# Designing a minibinder against a Rhodococcus DUF7574 protein

The target was a DUF7574 domain-containing protein from Rhodococcus.

Target sequence: MNESKWKEAQESWTELFYAEDPEADYSFDDIVLFNKGEQYALFFDSGCSCSSPFEDNPGGDVYTKPQLLKLMSAWKGDRTEAVMKEWILENIHE

Starting binder sequence: NPLLAELDAPDLPVPMILRRLRRRVIRERGASLRDLEEVEVAARRRFPSPKDQERLENAFRRLRRIVQ

The predicted pose of the binder on its target:
């Protein structure tokens, strides 16, 4: 399921925002947000700078807007999570 | 095994717990395959649903690649 949803999102969903770790040092920690209709998908990957983000099947899931906003209220996140949360709360409303 | 603490995040869905686990493994280095095995056993017991088991399978397959 997760692998097929990642490929589907890359091929046919709209990328809304791509967040990177503002404090990255010899590593990456990325989160990307896609949207199609009423669905939102967050995918994420981390690794050393020797590899490229999202070259493997990343982690992630699909959310409705209420679920996405509920997730944001539970994030206390730092770095990349903070960057993505700030964007979502600023740009995606009830 | 300090990685076990990452499983205790009651406000986060499983995908986010696994994201944070991976982030910690990347940042702190030093995890062994034995450390990952202990965490995987604990996670599979804690998150028994079939959907979560699929998420765990993918996440730990990817984690083992980092540690090897």
């Amino acid at each position: 399921m997760n692998e097929s949803k990642w490929k589907e999102a890359q091929e046919s969903w709209t990328e809304l925002f791509y967040a990177e770790d503002p404090e990255a040092d010899y590593s990456f920690d990325d989160i990307v947000l896609f949207n199609k209709g009423e669905q939102y998908a967050l995918f994420f990957d981390s690794g050393c700078s020797c590899s490229s983000p999202f070259e493997d099947n990343p982690g992630g899931d699909v959310y409705t807007k209420p679920q996405l906003l509920k997730l944001m209220s539970a994030w206390k996140g730092d770095r990349t999570e903070a960057v993505m949360k700030e964007w979502i709360l600023e740009n995606i409303h009830e | 095994n300090p990685l076990l603490a990452e499983l205790d995040a009651p406000d986060l869905p499983v995908p986010m717990i696994l994201r944070r686990l991976r982030r910690r493994v990347i940042r702190e280095r030093g995890a062994s395959l034995r450390d990952l095995e202990e965490v995987e056993v604990a996670a599979r017991r804690r998150f028994p649903s079939p959907k979560d088991q699929e998420r765990l399978e993918n996440a730990f397959r990817r984690l083992r690649r980092i540690v090897q």

All structures and binding outcomes here are computed predictions, not laboratory measurements.

1. The first design combined L12F, I26L and R62V. In the starting binder, our first reference, L12 grazed target A74 and W75, I26 rested on target S46 and G47, and R62 formed a salt bridge with target D45 and a hydrogen bond to the target's N57 backbone. Predicted engagement fell sharply. The binder could not be placed reliably. Valine cannot keep the salt bridge, but any of the replacements could have been responsible.

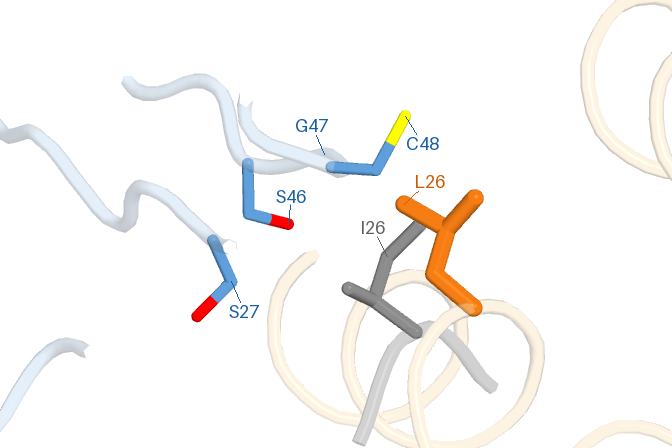
I26L near target S46, G47 and C48, with the old side chain gray, the new one orange and target residues blue. In every panel, a dashed line is a polar contact in that particular model; the discussion ignores those that don't recur across predictions.

2. Next came D11Q, R22S and R55E. Binder D11 brushed target A74, while R22 and R55 paired with target D45 and D61, respectively, and R22 also bonded to the target's S46 backbone. Predicted affinity worsened. The binding position became uncertain, plausibly because both arginines were gone and a glutamate now stood where it could repel target D61.

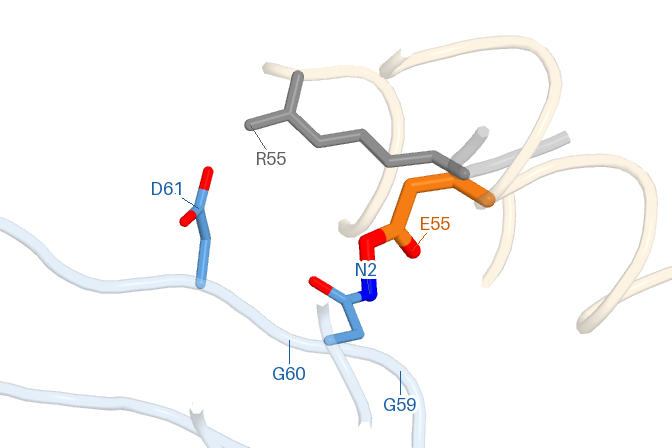
R55E beside target G59, G60 and D61.

3. K51R replaced a lysine in the binder's fourth helix that only just reached target D61. It was a loss for predicted binding. No dependable complex emerged, and with the charge preserved, the contacts offer no explanation.

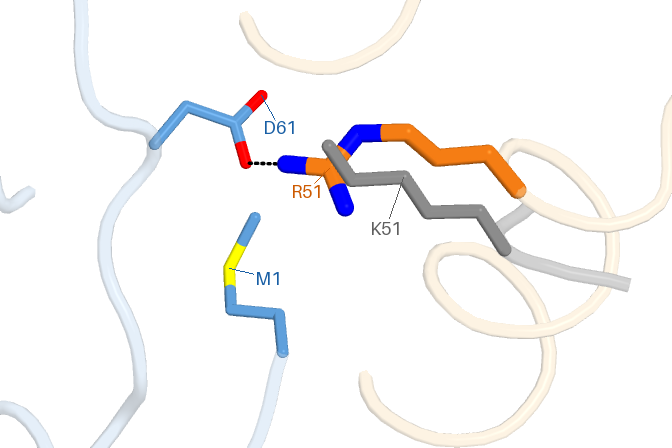
K51R with target M1 and D61.

4. This design carried E6A, D35E and N58A. Binder E6 and D35 had no consistent target partner, and N58 skimmed target N57 and P58. Against the reference, it ranked far lower for predicted binding. Its placement was unresolved, which such marginal contacts do not account for.

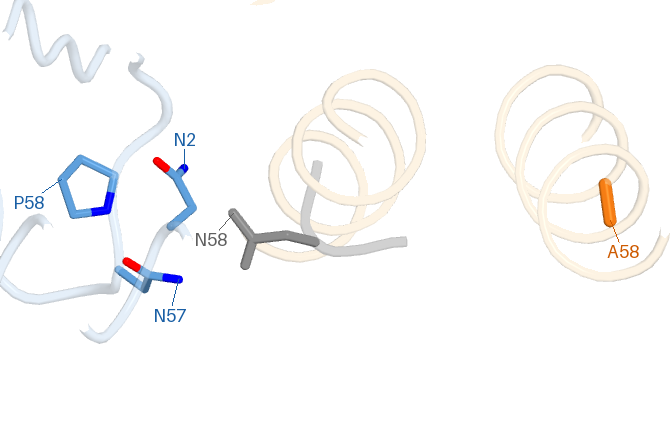
N58A, overlaid on the reference pose, near target N2, N57 and P58.

5. R20K changed an arginine in the binder's second helix that formed a salt bridge with target E81. Modelled engagement waned steeply. The binder found no convincing position. Lysine can also pair with glutamate, so the cause was unclear.

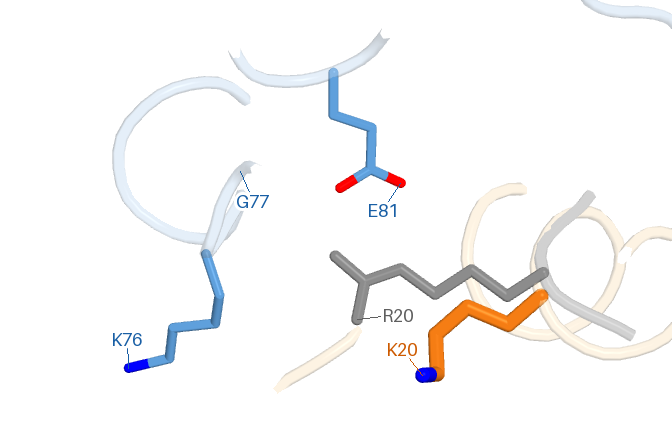
R20K beside target K76, G77 and E81.

6. R65F replaced the binder's salt-bridge partner for target D56, near the end of the fourth helix. The effect on predicted engagement was a large reduction. The complex could not be modelled with confidence. An uncharged ring is a poor match for aspartate, so the missing ion pair was a likely contributor.

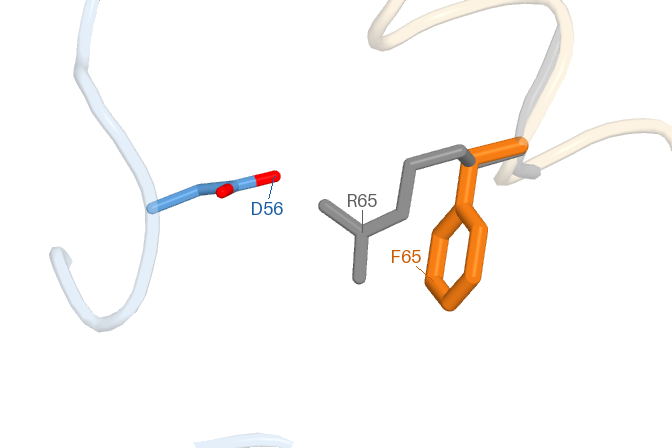
R65F, overlaid on the reference pose, with target D56.

7. R23K altered a second-helix arginine that lay against target D29 and paired with target D78. Computed affinity declined. The lysine formed salt bridges with both aspartates, but elsewhere binder M16 lost target L71, R22 no longer nestled against target S46, and R27 lost its pairing with target D21. A local gain had apparently come at the expense of the wider fit.

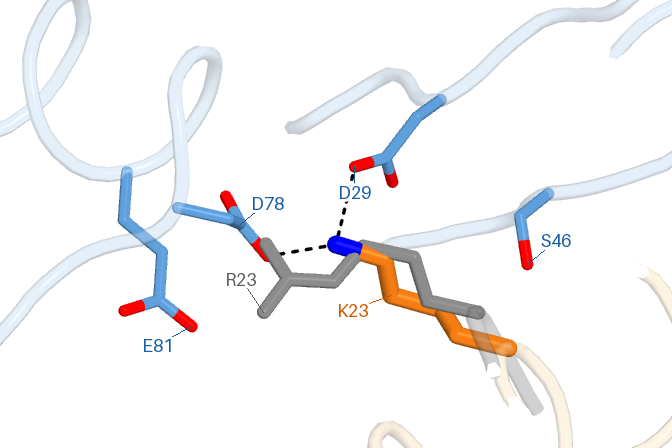
R23K among target D29, D78 and E81.

8. R19H replaced an arginine that bridged target D29 and E81 and leaned on target I31 and F44. This was a gain for predicted binding, and it became the reference. The histidine hydrogen-bonded to target D29 and stayed against F44. Binder L12, P15 and R20 also settled against target W75, G60 and E81, respectively. A compact polar ring may have let the helix seat better, outweighing the lost salt bridges.

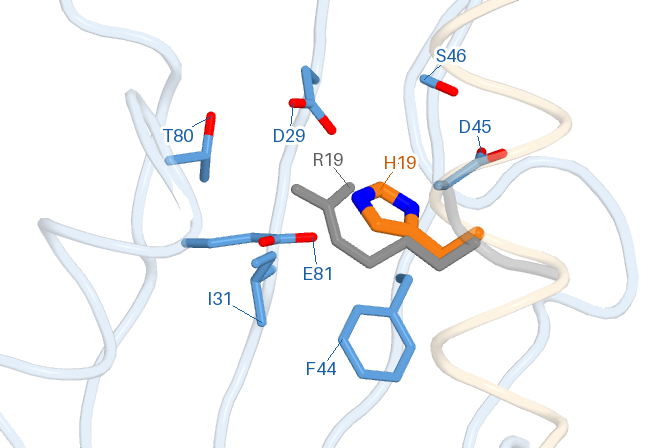
R19H among target D29, I31, F44 and E81.

9. R20A, R23T and R27E came together. Binder R20 paired with target E81, R23 with target D29, D78 and E81, and R27 with target D29, while also lying close to the target's positive R79. The design ranked far below the reference in predicted binding. It had no trustworthy docking position, probably because so much positive charge had been stripped from a helix facing an acidic patch.

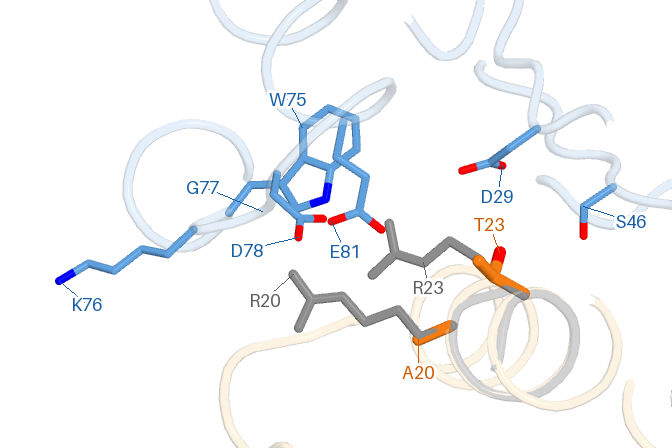
R23T and R20A, overlaid on the reference pose, near target D29, D78 and E81.

10. R20K returned, this time alongside binder H19, with the old arginine resting on target E81 and forming a salt bridge to it. Modelled engagement intensified, making this the reference. The lysine kept those contacts and added a hydrogen bond to the target's K76 backbone. Binder R23 drew against target E81, and L12 shifted from target W75 to A74. The same replacement had hurt in design 5, so its value seemed to depend on the neighboring residue at binder position 19.

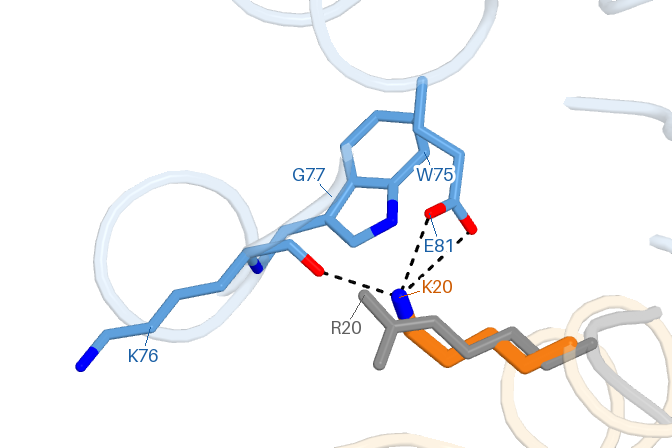
R20K with target W75, K76, G77 and E81.

11. This design introduced P15D, L21M and K51R. Binder P15 sat on target G60, L21 had no lasting target contact, and K51 lightly touched target D61. Predicted engagement improved, and all three were carried forward. Binder D15 lay against target G59 and G60 and hydrogen-bonded to the G60 backbone, as R55 now did too. Binder R51 formed a salt bridge with target D61, L12 regained target W75, and M21 stayed clear of the target. The added polar contacts may explain the gain, though no replacement can be credited alone, and K51R by itself had hurt in design 3.

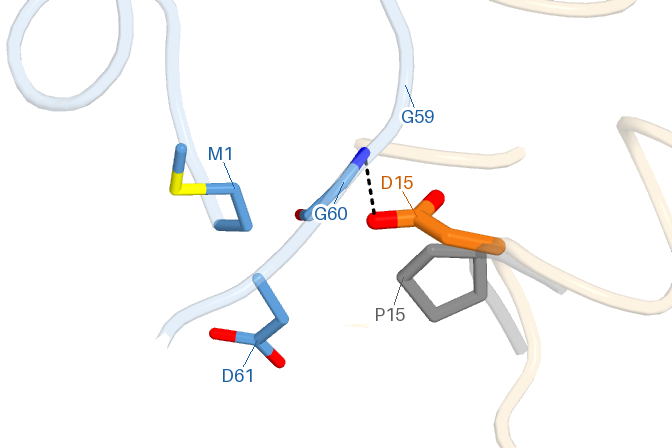
P15D beside target G59, G60 and D61.

12. D15S, H19V and R65K followed. Binder D15 contacted target G59 and G60, H19 bonded to target D29 while touching F44 and D45, and R65 paired with target D56. Expected affinity worsened greatly. No clear binding arrangement remained. Valine cannot supply histidine's hydrogen bond, which makes it a suspect, but the other replacements may also have mattered.

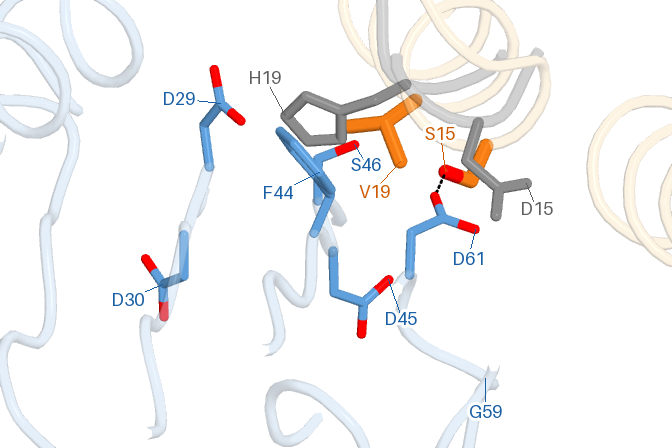
H19V and D15S near target D29, F44, G59 and D61.

13. Here the replacements were V14A, V39A and N58A. Neither binder valine touched the target consistently, while N58 hydrogen-bonded to the target's N57 backbone. The set was a gain for predicted binding and became the reference. None of the alanines held a target contact, and binder D15 moved from target G60 to F44. The contacts do little to explain this result, although alanine favors helices and might have steadied the binder's fold.

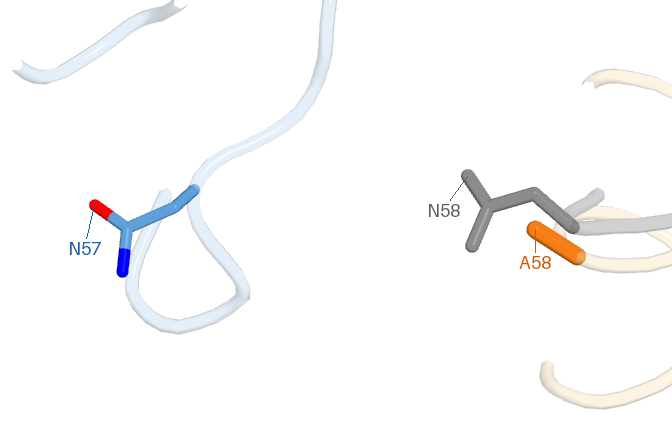
N58A next to target N57.

14. L12V, H19M and R27Y were combined. Binder L12 lay on target A74 and W75, H19 bonded to target D29 and touched F44 and D45, and R27 paired with target D78 beside R79. Compared with the reference, the design ranked much lower for predicted binding. Its position on the target was indeterminate. As in design 12, a nonpolar residue had displaced H19, but a shortened hydrophobic side chain and a lost charge were also possible causes.

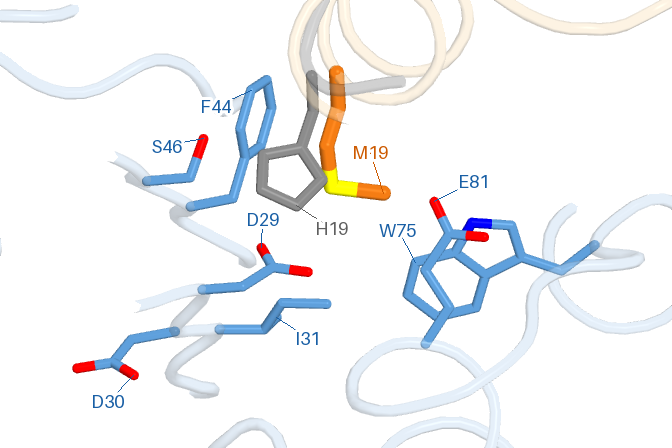
H19M among target D29, I31, F44 and E81.

15. This design made M16I, R22K and R55N. Binder M16 fitted against target F44, L71 and W75, R22 bonded to the target's S46 backbone, and R55 paired with target D61. Modelled engagement weakened greatly. The isoleucine kept the same partners, and the lysine kept the backbone bond and added a salt bridge to target D45. However, the asparagine traded target D61 for the M1 backbone, binder H19 and R62 lost target D45, and D15 slid back from target F44 to G60. The lost ion pairs, or a poorer fit of branched isoleucine, could have been to blame.

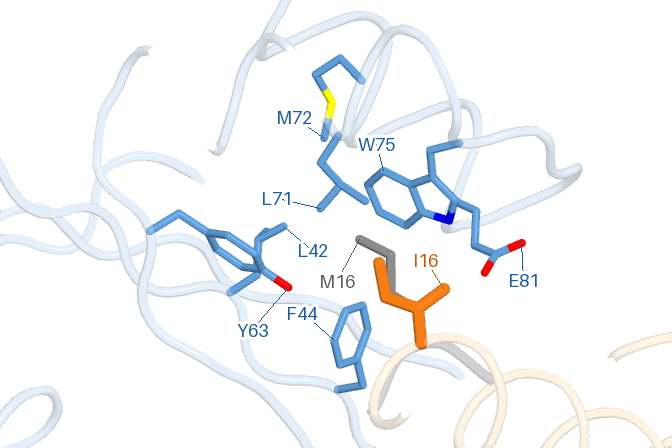
M16I among target F44, L71, M72 and W75.

16. R62Y replaced a fourth-helix arginine that bridged target D45 and D56. Predicted engagement was greatly reduced. The tyrosine only grazed target S46 and G47. Binder H19 exchanged target D45 for E81, and D15 picked up target G60. These aspartates probably need a positive partner, consistent with the loss in design 1, which included R62V.

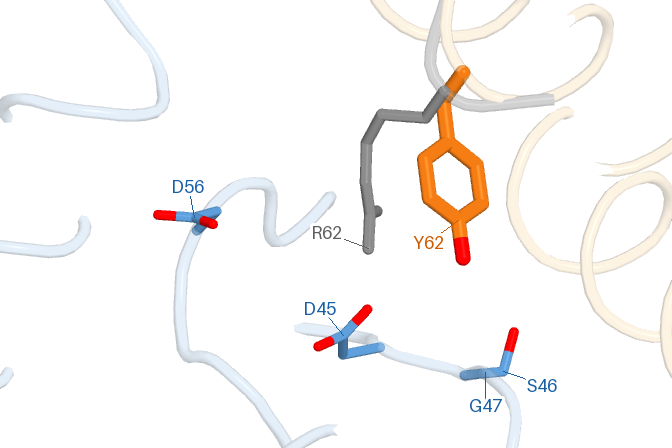
R62Y near target D45, S46, G47 and D56.

The best overall was design 13, predicted to bind far better than the start, with a confidently modelled interface. It carried V14A, P15D, R19H, R20K, L21M, V39A, K51R and N58A.

Final binder sequence: NPLLAELDAPDLPADMILHKMRRRVIRERGASLRDLEEAEVAARRRFPSPRDQERLEAAFRRLRRIVQ

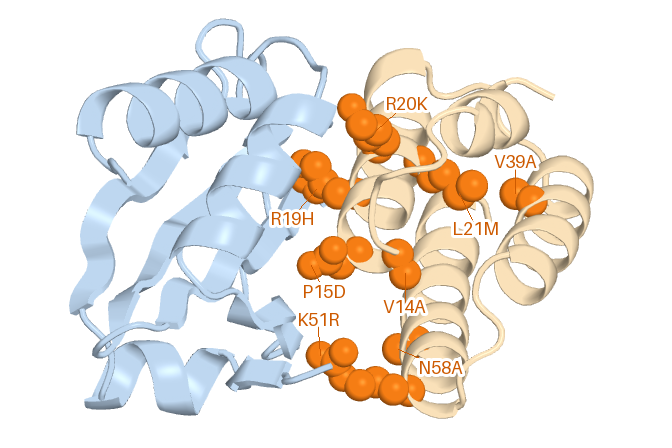
The final complex, with the target pale blue, the binder pale orange and side chains that differ from the start as orange spheres.

The predictions favor a binder that covers a small hydrophobic patch and meets the surrounding acids with positive side chains. Binder L12, P13 and M16 covered target F44, L71, A74 and W75, and I26 rested on target S46 and G47, although none of these positions was tested alone. At binder position 19, histidine was preferred to arginine, touching target F44 and hydrogen-bonding to D29. With that histidine present, lysine was favored at binder position 20, facing target E81.

Elsewhere, the favored design used arginines: binder R23 and R27 at the target's D29, D78 and E81 cluster, R22 at the target's S46 backbone, R51 and R55 at target D61, R62 at target D45 and D56, and, in earlier models, R65 at target D56. The predictions argue against aromatic residues at binder positions 62 and 65 and, less directly, against nonpolar residues at 19 or stripping charge from either helix. They also caution against treating lysine and arginine as interchangeable, since the same swap could help or hurt depending on the rest of the binder.